The binder covered a largely hydrophobic surface of xanthine phosphoribosyltransferase from Bacillota: a beta strand with its backbone open for pairing, the nonpolar side chains around it, and an adjoining stretch bearing two aspartates and a phenylalanine. The starting design, a 71-residue minibinder, met this surface mainly with one strand, its second and third helices, and the loops between them.

Target sequence: MVSRDFLSPADRVLIIDDFLANGEALKGLISLAEQAGAVVVGAGVAVEKAFQPGGEAVRAMGYRVKALARIRSMEDGKITFC

Starting binder: QSPLEKVLINLGARSPEEYVEYREPAIEALKRVLRKRYPNAKIIVGPPSKGEPIPPEIAESAVEAAREIEQ

Here is the predicted structure of the unmutated complex.
Amino acid sequence: MVSRDFLSPADRVLIIDDFLANGEALKGLISLAEQAGAVVVGAGVAVEKAFQPGGEAVRAMGYRVKALARIRSMEDGKITFC
Amino acid sequence: QSPLEKVLINLGARSPEEYVEYREPAIEALKRVLRKRYPNAKIIVGPPSKGEPIPPEIAESAVEAAREIEQ
């Protein structure tokens, strides 16, 4: 849970998470920060499943997303990276 | 089994102890990378994921990316 004690309209916020897949967790964190009045300047994730919709959706909303590893596909026991 | 391989397997396994070992280095690497661009931003770290295990090859790639950023 994000503490409201330290978020205000003057705050710039960076969101960091371990995975980005369907994007609901990241969108939720962005929404909480913005409801507190803060500005979300970007997000970072360790692993992005680029074959799922979350990464595209969050970037289309105008947020910068940095991923340490981006997975293009996971088919037939084969993993390819972007 | 090297320590790096165990970290890679733990990224795919969802036990809290193993997941924390991998997650923290990646989170710290992300903080360093993004802090250069946003030196004054407040950082919010999401809760640990409970998703499906990640195959070892994917975990290895993420750990290598984090190590490259640390250099």

All structures and binding outcomes here were predicted by modelling, not measured. Each trial altered the best design so far, called the parent, and was compared with it.

## Trial 1: L11T and I69V

Changing L11T in helix 1 and I69V in helix 3 left predicted binding about the same. Binder L11 had grazed target V47, and I69 had rested against target L68. Neither smaller replacement kept a steady contact, suggesting that these contacts mattered little at this stage. The parent was kept.

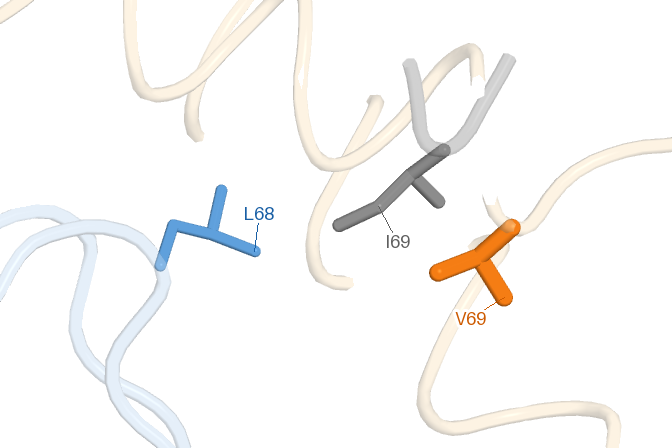
I69V beside target L68, with the old side chain in gray, the new one in orange and the target in blue. These views use one predicted model apiece and draw its polar contacts as dashes; the text counts only contacts that most of the models share.

## Trial 2: P47A and A62L

The loop change P47A, paired with A62L in helix 3, scored level with the parent and was not kept. Both positions only brushed the target before and after. The binder shifted, bringing its L4 onto target L68 while its Y19 and S49 left target F19, so gains and losses may have cancelled.

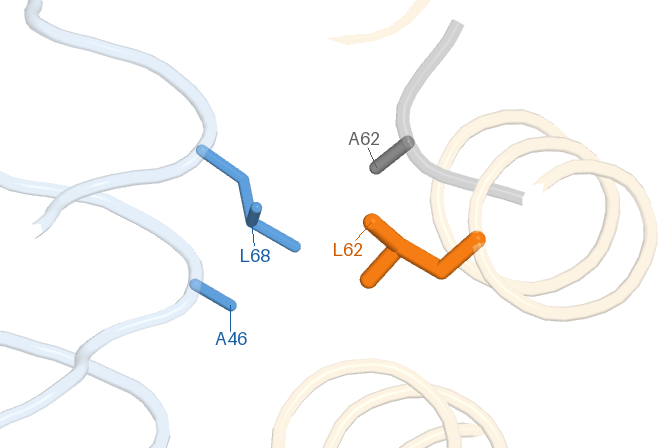
A62L near target A46 and L68, with the old binder overlaid on the new pose.

## Trial 3: I43L

I43L, in the binder's strand, was predicted to weaken binding. Leucine lay against target L14 and I16 as isoleucine had, but binder Y19, L34 and Y38 lost packing against target D18, K66 and V41, respectively. Isoleucine branches at its beta carbon, a shape that favors strands, and moving the branch outward may have unsettled the fit.

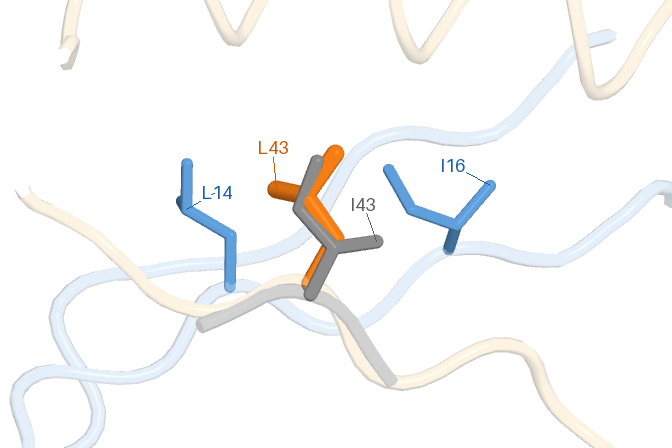
I43L against target L14 and I16.

## Trial 4: I43V

With I43V at the same position, the modelled interaction was essentially unchanged, and the parent stayed. Valine kept target I16 but no longer reached L14, while the binder gained contacts along helix 1 and lost some around helix 3. Since valine is also beta-branched, shape appeared to matter more here than size.

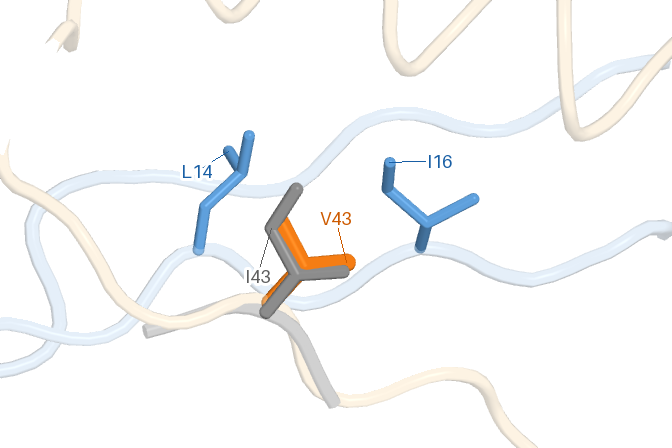
I43V with target L14 and I16.

## Trial 5: G46D

G46D, in the loop just past the strand, made a poorer predicted binder. The glycine had formed a backbone hydrogen bond with target I16. The variant could not be placed reliably, so its contacts offered no explanation, though an aspartate might be crowded here or repelled by target D17.

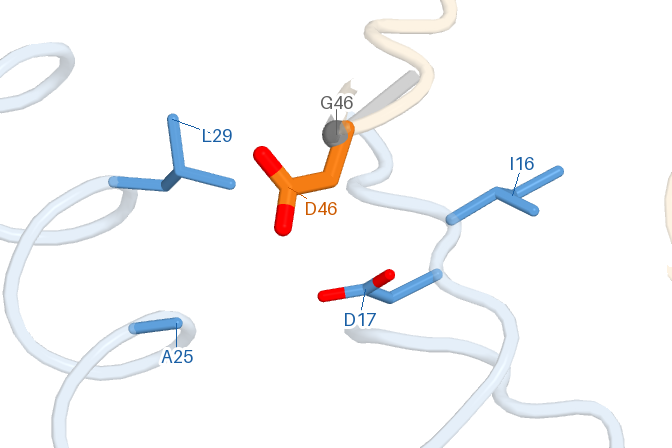
G46D with target I16, D17, A25 and L29.

## Trial 6: I27Y

The helix 2 change I27Y scored below the parent. Tyrosine preserved the contacts with target I16 and D17, and added packing against D18 and a hydrogen bond to its backbone. Elsewhere, binder Y19 lost target F19 and binder P55 lost target M74. Accommodating the ring may have cost more than its new bond returned.

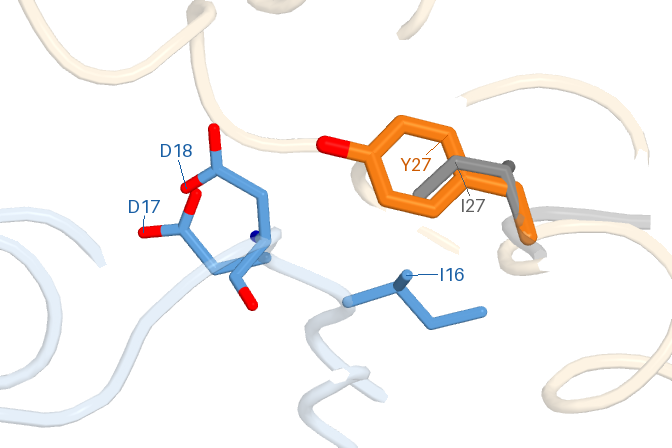
I27Y beside target I16, D17 and D18.

## Trial 7: K42R

K42R, in the strand, made no appreciable difference to predicted binding and was set aside. Arginine retained the salt bridge to target D11 and the backbone pairing with target R12 and L14, but gave up lysine's contacts with target F6. Either positive side chain seemed adequate.

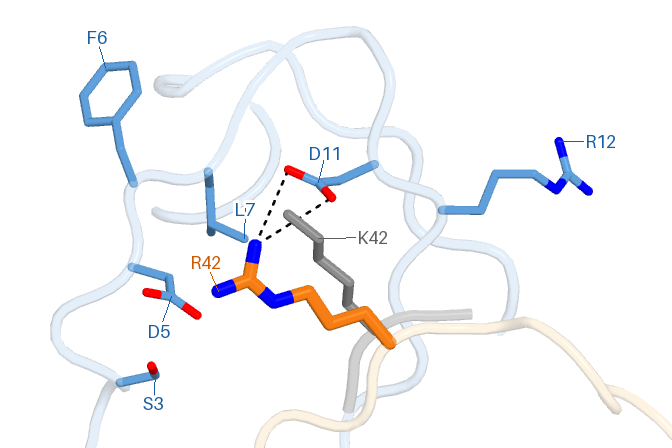
K42R near target F6, D11 and R12.

## Trial 8: N10L and P53I

Together, N10L in helix 1 and P53I in the loop before helix 3 were predicted to boost binding greatly. Neither original residue had held a steady contact. The new L10 settled against target F19, while I53 still made no lasting contact. Binder L11 also reached F19, and binder V7 met target A46 and L68, although binder S49 let go of target D18 and F19.

Drawing helix 1 onto this hydrophobic patch plausibly explained the gain, but neither change was tested alone. The double variant became the parent.

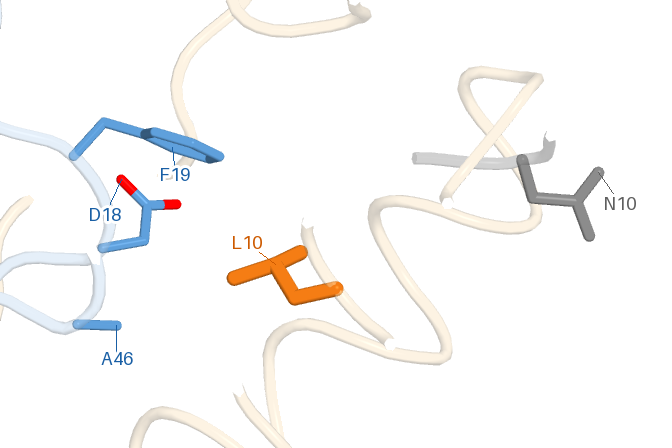
N10L near target D18, F19 and A46, with the old binder overlaid on the new pose.

## Trial 9: L8F and Y19R

The modelled interaction got weaker with L8F in helix 1 and Y19R in helix 2. Binder L8 had touched target F81, and Y19 had engaged target D18 and F19. In the variant's different pose, R19 had no stable partner, while F8 lay against target L7, V13 and L29 and paired with the backbone of L14 and I16, where the binder's strand had been. Either change could have driven the rearrangement.

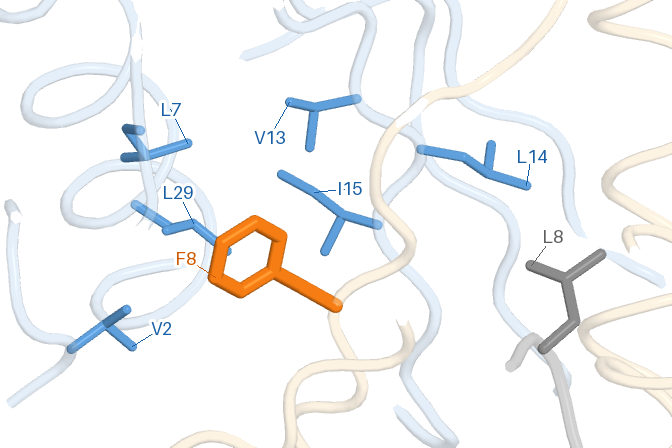
L8F among target L7, V13, L14 and L29, with the old binder overlaid on the new pose.

## Trial 10: L4F

L4F, early in helix 1, was predicted to diminish binding. Leucine had only skimmed target L68 and A69, whereas phenylalanine sat against target L14 and V41 in a different pose. The larger ring may have fitted poorly in the original arrangement.

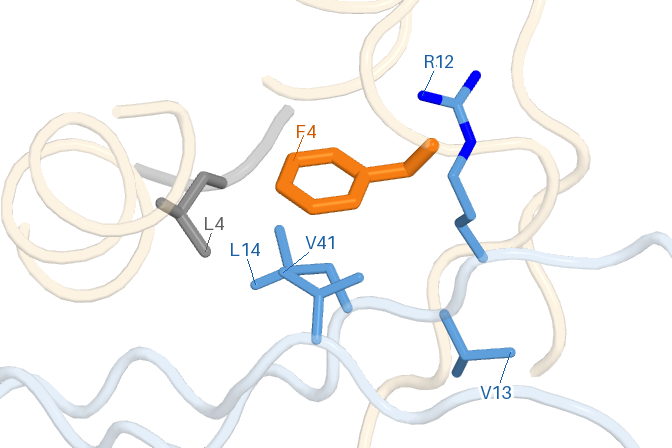
L4F near target L14 and V41, with the old binder overlaid on the new pose.

## Trial 11: I27Y

Repeated on the current parent, I27Y scored far below it. Both side chains contacted target I16, D17 and D18, and tyrosine again bonded to the D18 backbone. However, binder V7 and L10 lost their packing on target A46 and F19, and binder R23 lost a salt bridge to target D17. The penalty may have grown because the ring now disturbed the newly engaged helix 1.

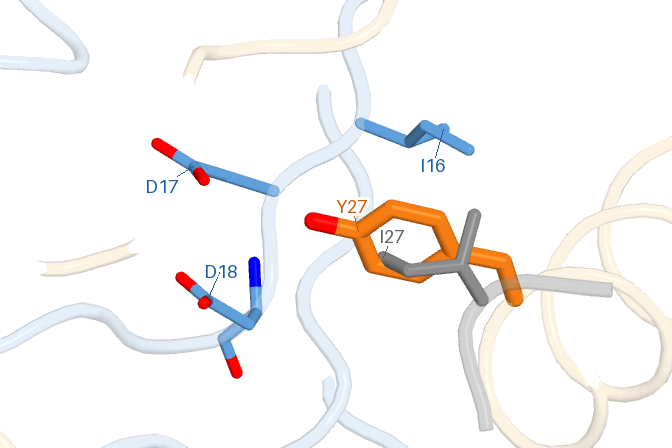
I27Y with target I16, D17 and D18.

## Trial 12: Y38W and G46L

Y38W and G46L, in the loops flanking the strand, produced a much poorer predicted binder. The pose changed, and W38 kept target L14 but lost V41. L46 met target V2 and L29, without glycine's backbone bond to I16. Alongside G46D, this hinted that position 46 had little room for a side chain, though tryptophan may have shared the blame.

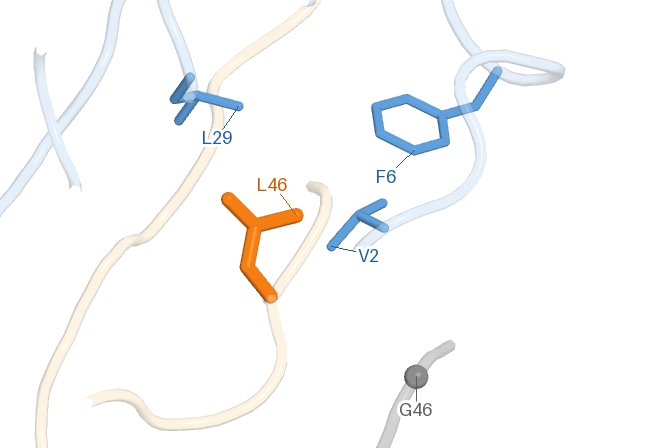
G46L near target V2, F6 and L29, with the old binder overlaid on the new pose.

## Trial 13: I58Y

I58Y, in helix 3, was predicted to strengthen binding. Isoleucine had lain against target M74, G77 and I79. Tyrosine kept those contacts, extended to target E75 and K78, and hydrogen-bonded to the backbone of M74 and E75. A ring tipped with a hydroxyl seemed well suited to this turn, which offered both nonpolar surface and polar backbone groups.

Binder I54 also gained contact with target F19 as binder L10 lost it. This variant became the parent.

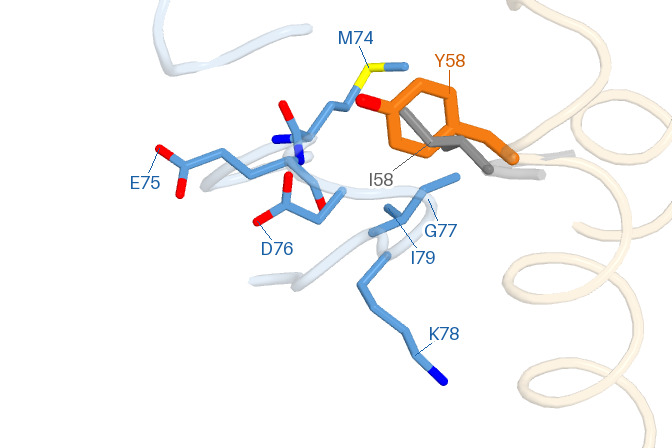
I58Y against the target segment from M74 to I79.

## Trial 14: R23H

With R23H in helix 2, the modelled interaction became far weaker. Arginine had leaned on target D18 and formed a salt bridge with it, while the histidine variant had no dependable pose to inspect. Histidine is shorter and mostly uncharged at neutral pH, so losing that bridge was a likely cause.

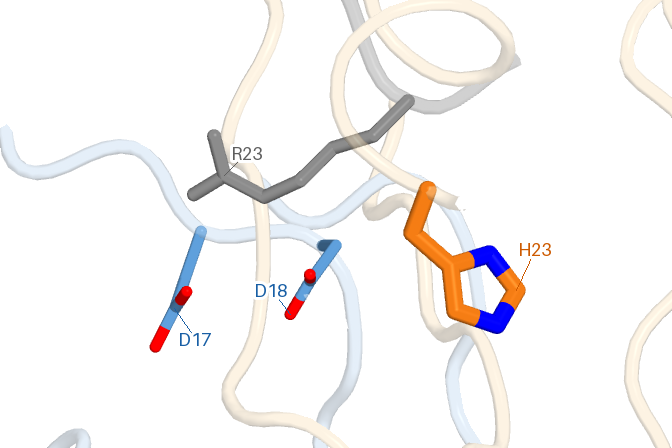
R23H near target D17 and D18, with the variant overlaid on the parent's pose.

## Trial 15: Y38M and I44F

Combining the loop change Y38M with the strand change I44F was predicted to diminish binding sharply. Methionine only grazed target L14, where tyrosine had covered L14 and V41. F44 kept target V2, traded L7 and V13 for F6, and lost the backbone bonds to L14 and I16. Disrupted strand pairing was a plausible cause, but the two effects could not be separated.

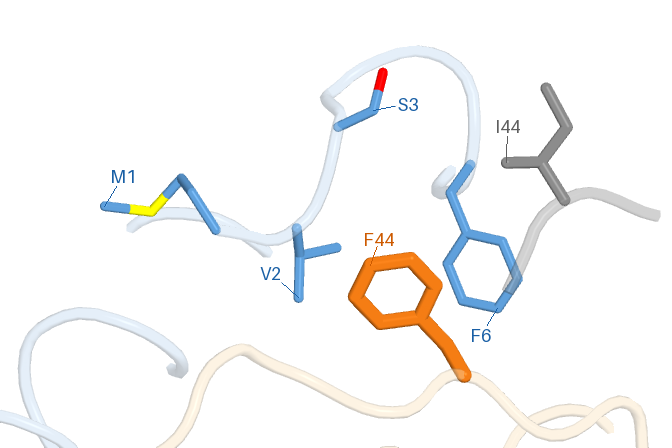
I44F near target V2 and F6, with the old binder overlaid on the new pose.

## Trial 16: R37Y and S61A

The pair R37Y in helix 2 and S61A in helix 3 scored far below the parent. Replacing R37 removed a positive charge close to target R64, but tyrosine found no steady contact. S61 had touched target K78 and I79 and bonded to the I79 backbone, whereas alanine met target L68 in a different pose. Losing serine's hydroxyl may have outweighed any relief from repulsion, though neither change was isolated.

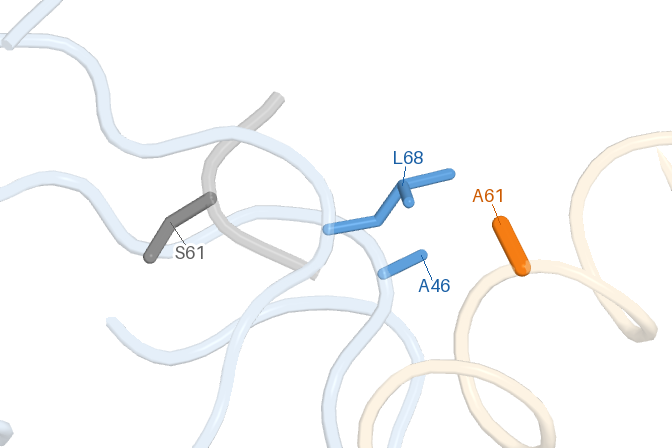
S61A near target A46 and L68, with the old binder overlaid on the new pose.

## Trial 17: A41L and Y58F

A41L, just before the strand, and Y58F in helix 3 were predicted to weaken binding greatly. Leucine turned glancing contacts with target R12, L14 and V41 into firmer packing. F58 kept tyrosine's packing but lost its hydrogen bonds, and binder I27, V33 and L34 each shed a contact. The missing hydroxyl, crowding by leucine, or both could have been responsible.

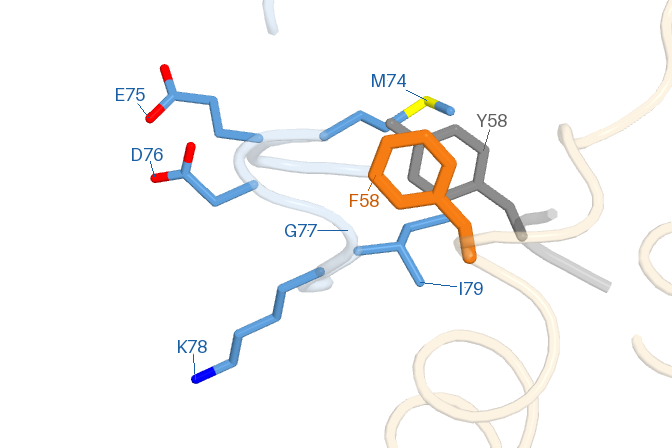
Y58F against the target segment from M74 to I79.

## What the target favored

The best design came from trial 13. It carried N10L, P53I and I58Y and was a far better predicted binder than the start, with a confidently modelled interface.

Final binder: QSPLEKVLILLGARSPEEYVEYREPAIEALKRVLRKRYPNAKIIVGPPSKGEIIPPEYAESAVEAAREIEQ

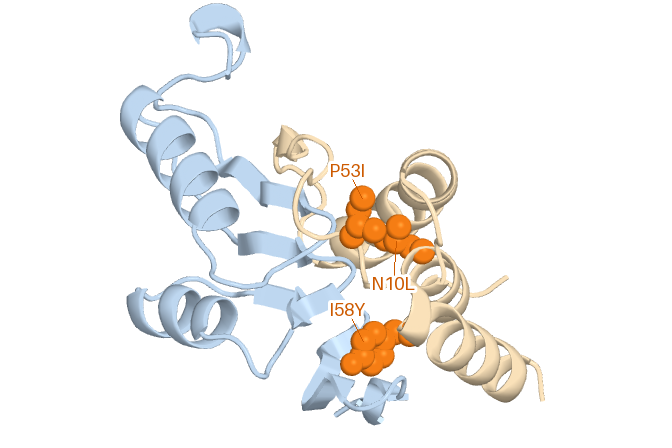
The final complex, with the target in pale blue, the binder in pale orange and the side chains of N10L, P53I and I58Y as orange spheres.

The predictions favored a binder whose backbone paired with target R12, L14 and I16. Along that binder segment, they supported a positive residue at 42 facing target D11, a beta-branched one at 43, isoleucine at 44 and glycine at 46. In helix 2, aliphatic I27, L30 and L34 covered the target's sheet, while Y19 and R23 held target D18. Binder Y38 covered target L14 and V41.

The predicted gains came with hydrophobic helix 1 residues, notably V7 and L11, settling around target A46, L68 and F19, and with a tyrosine at 58 bonding to the backbone of target M74 and E75. Nearby, binder S61 supplied another hydrogen bond. L10 and I53 were favored as a pair, although the final contacts did not explain their roles.

The predictions argued against leucine at 43, bulky rings at 4 and 27, histidine at 23 and aspartate at 46. Paired changes also cast doubt on enlarging 44 or 46 and on removing the hydroxyls at 58 and 61. An extra local contact was generally not favored when it came at the expense of the strand pairing or the surrounding helix packing.